A two-helix minibinder against a bacterial cohesin domain

The surface covered by this binder was a sheet of strands and its bordering loops on a bacterial cohesin domain-containing protein. Tyrosines, aliphatic side chains and small residues made up the middle of the patch, while aspartates and glutamates lay around its edges. The binder, 64 residues long, placed two helices across it.

Target sequence: MRYLQYIIFTITLLFTSCSKNVAGTSNVFSNPLDPVTADELGFITPAIVFFPSEVAVNAVYDVVTLDVHAMQVPNLGGAHIQVSYNKQKLALQNLSLGSFFESTEGLIYHEDNTDFGLIDIYMGYLGTDSTEVTGTGQLAILQFQAIAGGASTVAFTDYSEFVDHEDNDIAILGKGTCVVTVGN

Starting binder sequence: VTEAEERRQLERVEPMMRKFKGRKKKRLVAQGMEPEDAKRATQRRLDKPMEWARNAVEERRRRQ

This is the structural model for those sequences.
Amino acid sequence: MRYLQYIIFTITLLFTSCSKNVAGTSNVFSNPLDPVTADELGFITPAIVFFPSEVAVNAVYDVVTLDVHAMQVPNLGGAHIQVSYNKQKLALQNLSLGSFFESTEGLIYHEDNTDFGLIDIYMGYLGTDSTEVTGTGQLAILQFQAIAGGASTVAFTDYSEFVDHEDNDIAILGKGTCVVTVGN
Amino acid sequence: VTEAEERRQLERVEPMMRKFKGRKKKRLVAQGMEPEDAKRATQRRLDKPMEWARNAVEERRRRQ
């Protein structure tokens, strides 16, 4: 019984700390793709983030648009990106290729597992110019429909991975979430 | 896009997708899925990306 009380107290302390940091650094409409803002938010690059990092919509059935961005990624040849979302609050309506790849040189495919609230996104670069796929940019665009009120987090799982043109791993050192709030 | 160029583009993508397939299978087994079930699940998931890649390359060719 004593150890259970200690565990509960520790968990509570962690939540308080997270709240405090979010409040202190939550200029949420600052561009997280800026290196200074990214450092203040604790992103170490190469990173993958949602943009915006917070979004609110007024009602159920409103559409939420989230961008998936690469940050300071060298020679991106391909990706497997796994997104988790709250399946009771959000439903994926559309997923499309962003502007990081030229539209004729980028491949995108996805599978939405609504049973677990997981989206697997597979991306490939068909071009040969590694400088064209180095840096910061929009990988994909996700459109969710709000299907219930309240807040939920859209996040990248640790199973997300980048590779270069030689299929060598590019470490993902930072991941940015999006908090989606749906009004009543 | 020629047939030879289409093949070269798919050959660029195929090793990458095979790597993702193998890692996905290992993760599913680590999460408690039976190996044969994990094999079937990852095979279906990656077969569609390869088919999609082939169609996208063919569409680029038709737009030329």

All structures and outcomes described here were computed with a structural model, so they are plausible predictions that no measurement has verified.

At the start, the binder's first helix set M16 and F20 against the sheet, while K19, R23, K24 and R27 paired with acidic target residues. Its second helix ran past target L107, Y109 and E111. Each round compared a variant with the template, meaning the best design up to that point. All substitutions were in the binder, and every residue numbered above 64 belongs to the target.

In round 1, A56R was disfavored by the calculation. A56, on the second helix, had only grazed target L107, and the arginine variant could not be placed on the target with confidence. A long, charged side chain may have been hard to accommodate beside that leucine, but there were no reliable new contacts to support this inference.

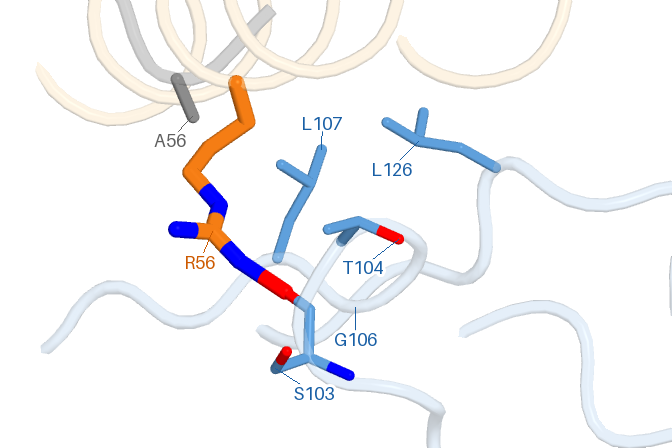
A56R is shown near target T104, L107 and L126, with the old side chain in gray, the new one in orange and target residues in blue. Only one of the repeated predictions is pictured each time, with dashes for its possible hydrogen bonds; the text goes by what most predictions agree on, which may be fewer bonds.

Round 2 tried K24F+R27Y, and predicted affinity decreased. In the template, K24 formed a salt bridge with target D120, while R27 paired with E161 and lay against Y159. The variant had no dependable binding position. Removing two positive charges opposite acidic residues was a plausible cause, as was adding two bulky rings, but neither substitution could be blamed separately.

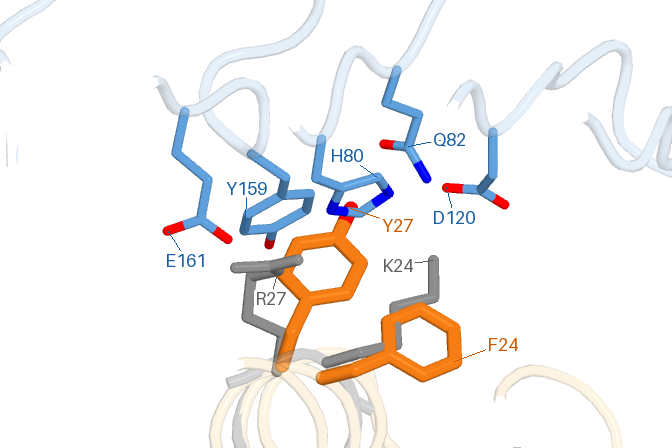
K24F+R27Y is laid onto the earlier design's pose, beside target D120, Y159 and E161.

With R45I in round 3, predicted affinity was far higher. R45, on the second helix, had formed salt bridges with target E111 and D120; isoleucine gave these up and rested against Y122. On the first helix, V13 gained contact with target L126, and M16 exchanged G78 for G77 and H165, while M17 lost Y122 and Q31 lost its hydrogen bond to Y159. A compact hydrophobic side chain covering a tyrosine ring was apparently worth more here than ion pairs, which must compete with water. R45I was carried into the template.

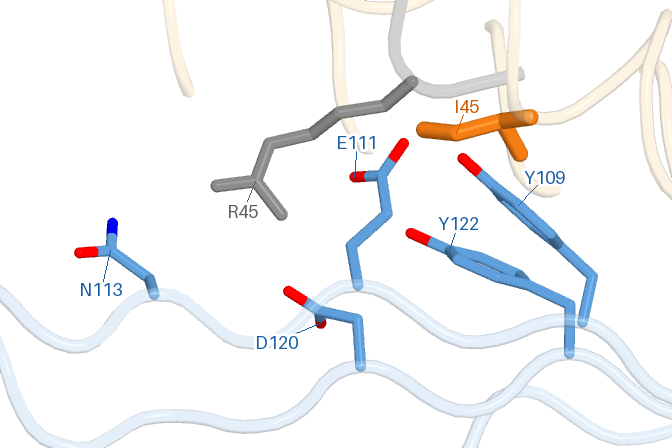
R45I is shown with target Y109, E111, D120 and Y122.

In round 4, F20M sharply decreased predicted affinity. F20 reached from the first helix into a site formed by target G78, A79, H80, Y122, E161 and V163. Methionine kept A79, H80 and Y122 but lost the rest. Small residues such as glycine and alanine leave room on a sheet for a broad ring, and a narrow, flexible chain probably filled that room less well.

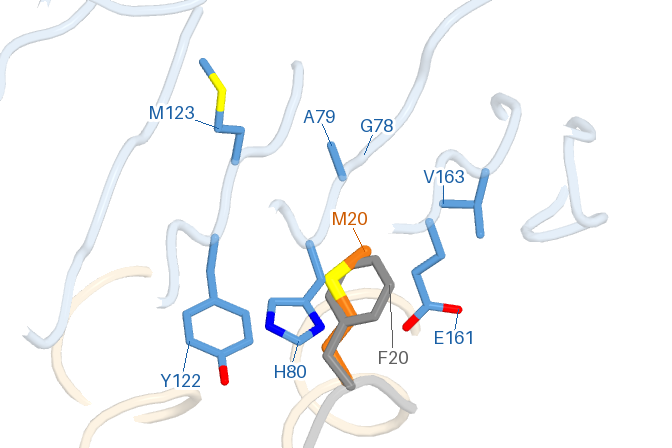
F20M appears among target G78, A79, H80, Y122, E161 and V163.

F20Y, in round 5, was also strongly disfavored by the calculation. Tyrosine retained target A79, H80, Y122 and E161 but lost G78 and V163, and binder R23 lost its salt bridge to D169. An aromatic ring was therefore not sufficient. The added hydroxyl, which needs both space and a hydrogen-bonding partner, may have pushed the ring out of its close fit.

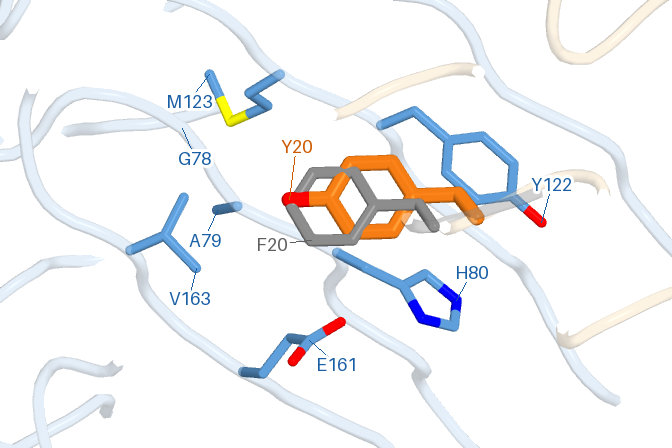
F20Y is drawn with target G78, H80, Y122, E161 and V163.

Round 6 introduced M16H and left predicted affinity essentially unchanged. Histidine preserved the methionine's contacts with target G77, V163, H165 and D167, and added G78 and a hydrogen bond to D167. Binder V13 also reached G124, and R44 reached E111. The cost of taking a polar ring out of water may have offset these additions. The template kept M16.

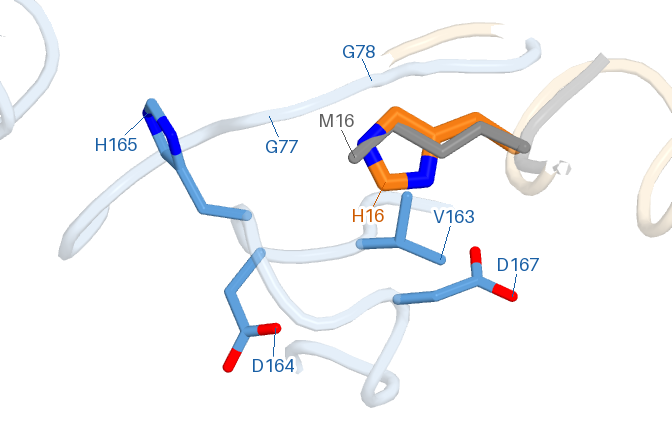
M16H is shown beside target G77, G78, V163, H165 and D167.

For F20L in round 7, predicted affinity was much lower. Leucine touched target A79, Y122 and E161 but no longer G78, H80 or V163, and binder M16 lost contact with D167. Like methionine, leucine was hydrophobic but lacked a flat face. All three replacements of F20 had lost G78 and V163, suggesting that this site rewarded a particular shape.

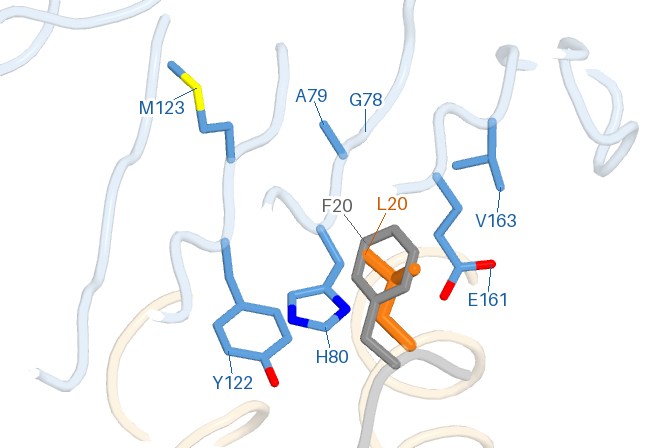
F20L appears with target G78, A79, H80, Y122 and V163.

Round 8 combined R23K+I45F, and the calculation disfavored the pair. Lysine maintained the arginine's salt bridges to target E161 and D169, and phenylalanine lay on Y122 as isoleucine had. The binder as a whole moved, however. R12 lost its hydrogen bonds to the backbone of target L126 and G127, and V13 left L107, although M16 gained G78, G124 and a backbone hydrogen bond with D167. The larger residue at position 45 might have caused the shift, but the two effects were not separated.

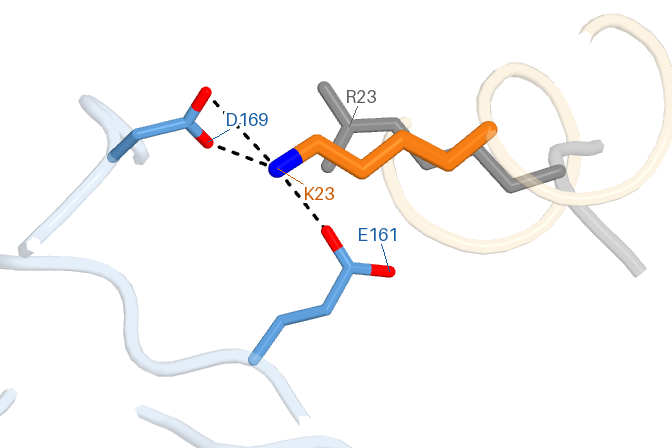
R23K is shown opposite target E161 and D169.

Predicted affinity increased with P15R+P49F in round 9. On the first helix, P15 had scarcely met target D167, whereas arginine formed a salt bridge with it. On the second, P49 had rested on Y109, whereas phenylalanine reached L107, Y122 and M123. Binder M17 regained Y122, and M16 moved from G77, H165 and D167 to G78 and G124. Charge pairing, wider hydrophobic coverage and the removal of two prolines, which interrupt helical hydrogen bonding, could each have contributed. Both substitutions entered the template, with the credit undivided.

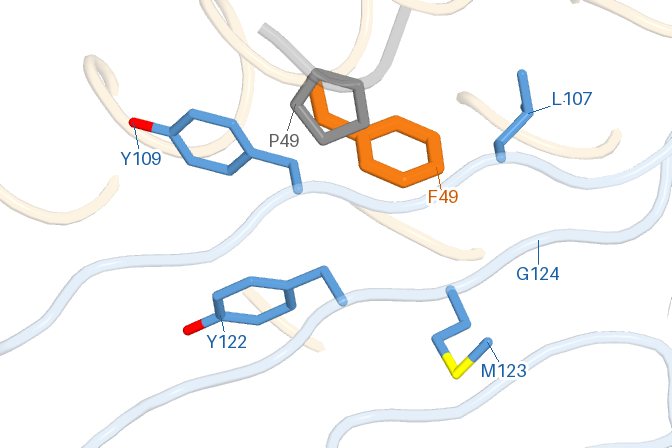
P49F is drawn with target L107, Y109, Y122 and M123.

In round 10, F20L+I45H gave a far lower predicted affinity. Leucine held only target H80 and E161, losing A79, Y122 and V163. I45 had by now been touching both E111 and Y122; histidine hydrogen-bonded to E111 but left the tyrosine. Both positions thus withdrew from Y122. Since F20L had been very costly alone, the histidine's share of the loss remained uncertain.

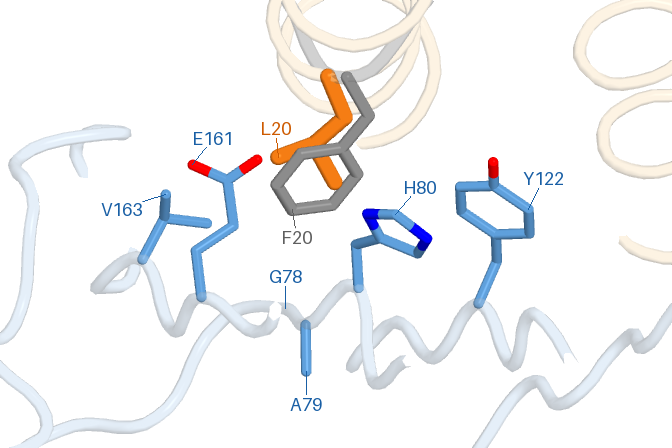
F20L is shown among target A79, H80, Y122, E161 and V163.

Round 11 tested W52V, which was favored by the calculation. The tryptophan on the second helix had leaned on target Y109, while valine only skimmed L107, I108 and Y109. The contacts did not explain the gain. One possibility was that a large ring had become awkward with F49 about a helical turn away. W52V was carried forward.

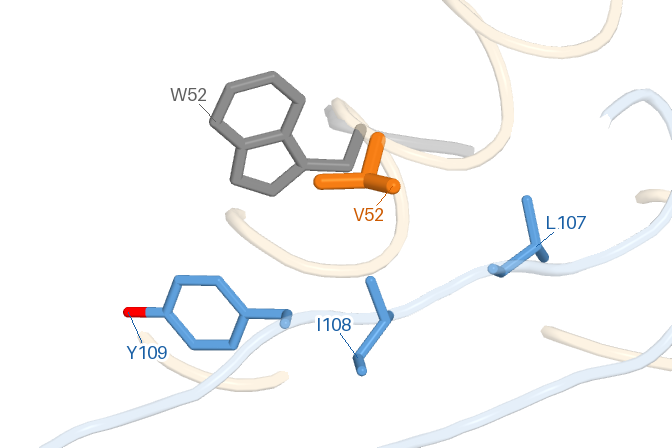
W52V appears beside target L107, I108 and Y109.

K19R made no appreciable difference to predicted affinity in round 12. Both side chains reached from the first helix to hydrogen-bond with the backbone of target D167 and form a salt bridge with D169, and binder R23 added some packing against E161. Either long, positive residue seemed to serve this acidic loop, and K19 stayed.

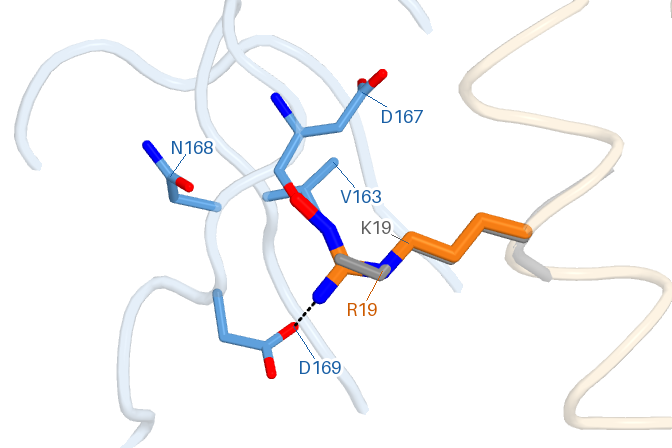
K19R is shown near target D167, N168 and D169.

In round 13, K24M+Q31I was neither favored nor disfavored by the calculation. Methionine gave up the salt bridge to target D120 and only brushed H80, Q82, D120 and Y122. Isoleucine lost the glutamine's marginal contact with Y159, while binder R27 gained a hydrogen bond to that residue's backbone. The charge at position 24 thus appeared dispensable in this setting, although compensation could not be excluded. Neither substitution was kept.

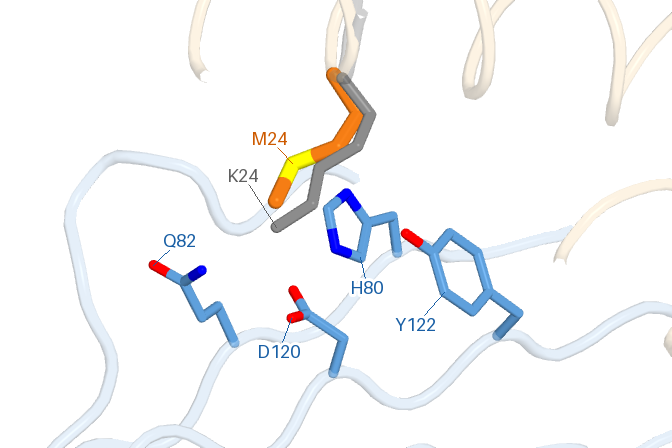
K24M is drawn with target H80, Q82, D120 and Y122.

Predicted affinity held about level with R12Q+Q31Y in round 14. R12 had hydrogen-bonded to the backbone of target G77 and Y125, touched H165 and paired with D167; glutamine instead bonded to the backbone of H165. Toward the other end of the first helix, Y31 turned a glancing contact with target Y159 into packing and a hydrogen bond. Binder F49 gained I108 and Y109, R63 paired with E105, and Q9 lost its bond to the backbone of L126. Gains and losses may have cancelled, and the template was retained.

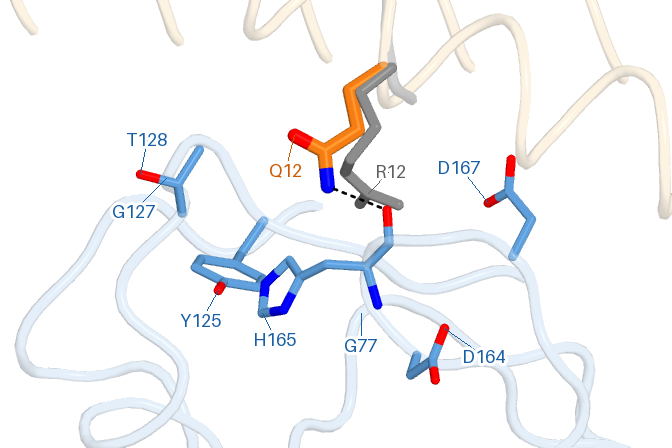
R12Q appears among target G77, Y125, H165 and D167.

Round 15 brought P35E, with about the same predicted affinity. Neither residue, early in the second helix, made a lasting contact with the target. Removing a proline was evidently no general route to improvement, and P35 remained.

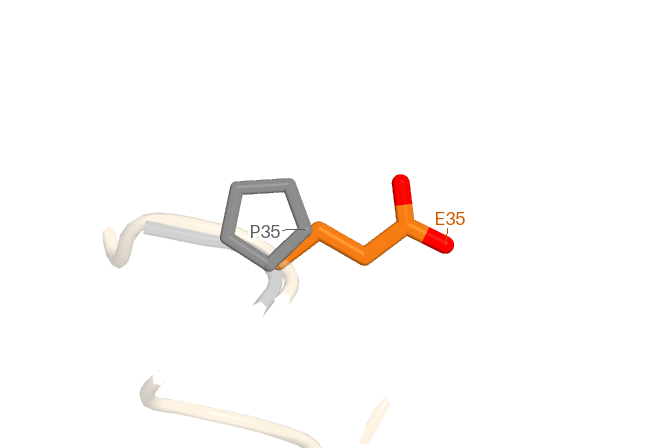
P35E is shown with no target residue close enough to be drawn.

After V52I in round 16, predicted affinity was again little changed. The slightly larger isoleucine settled against target Y109, which valine had only skimmed, while binder V13 gained L126 and I45 gained Y109. Together with round 11, this suggested that contact between position 52 and Y109 was worth little in these templates. V52 was kept.

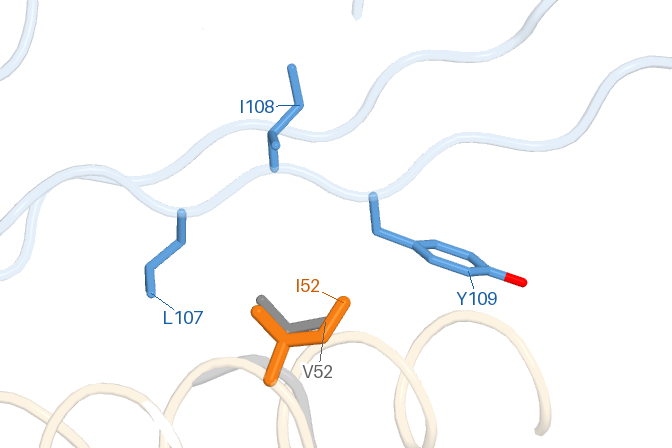
V52I is drawn beside target L107, I108 and Y109.

The calculation was indifferent to K24R in round 17. Arginine preserved the lysine's salt bridge with target D120, packed against that residue and added a hydrogen bond to Y122, while binder Q31 bonded to Y159. These polar contacts may simply have replaced similar ones with water. The template kept K24.

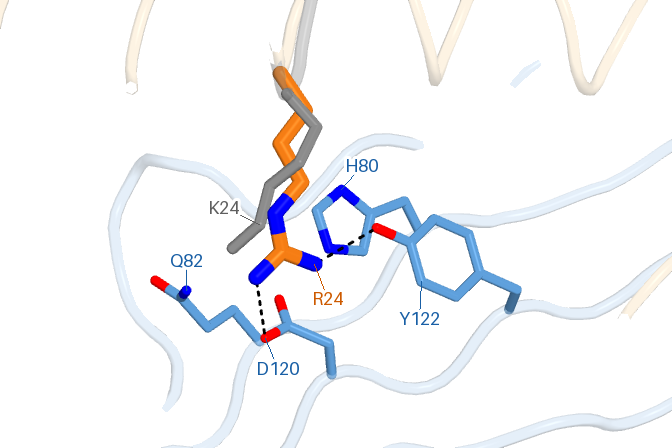
K24R is shown with target H80, Q82, D120 and Y122.

In round 18, R60Q left predicted affinity about where it was. Near the end of the second helix, a salt bridge with target E105 gave way to a hydrogen bond with the backbone of T104. This peripheral loop seemed to accept either polar partner, and the substitution was not adopted.

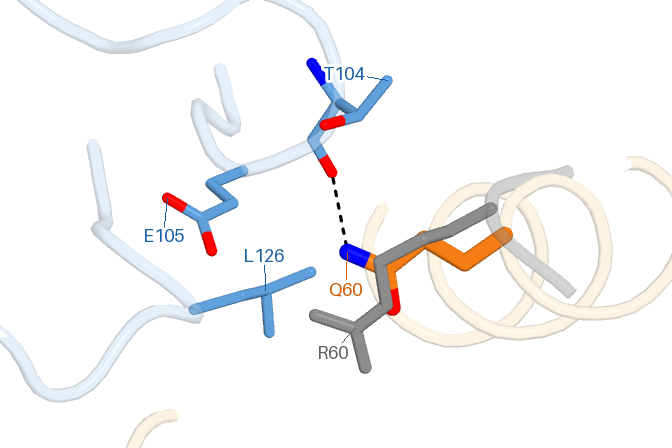
R60Q appears near target T104, E105 and L126.

The best design overall was the template from round 11, carrying P15R+R45I+P49F+W52V. Its predicted affinity was far higher than that of the starting design, and its interface was modelled with confidence.

Final binder sequence: VTEAEERRQLERVERMMRKFKGRKKKRLVAQGMEPEDAKRATQRILDKFMEVARNAVEERRRRQ

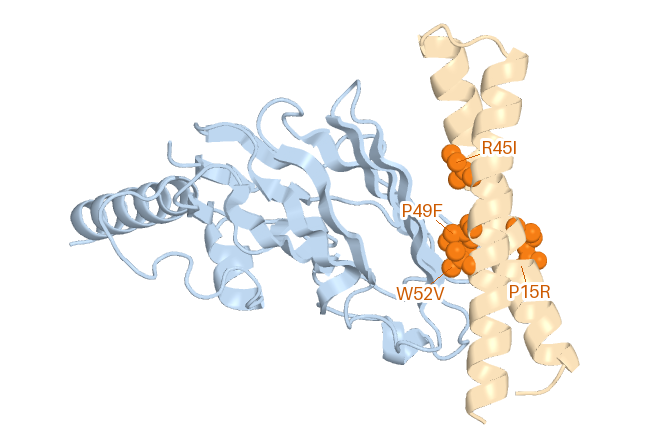
The whole final complex is shown with the target in pale blue, the binder in pale orange and the side chains of P15R+R45I+P49F+W52V as orange spheres.

For this target, the predictions favored a closely fitted hydrophobic center. The clearest requirement was phenylalanine at binder position 20, over target G78, A79, H80, Y122 and V163. Isoleucine was strongly preferred to arginine at position 45, against target Y122. Phenylalanine at 49, spanning L107, Y122 and M123, was favored jointly with arginine at 15, opposite D167. In that setting, valine or isoleucine sufficed at position 52. Position 16 had accepted methionine or histidine. Around the center, the best design kept positive side chains at 19 and 23, facing target D169 and E161, while variants at 12, 24, 31 and 60 showed room for change without gain.

The predictions argued against methionine, leucine or tyrosine at position 20, arginine at 45 or 56, and tryptophan at 52 once F49 was present. They also disfavored the pairs K24F+R27Y and R23K+I45F. Extra hydrogen bonds at the edge generally left predicted affinity unchanged, whereas its largest changes followed the shape and chemistry of the side chains around target Y122.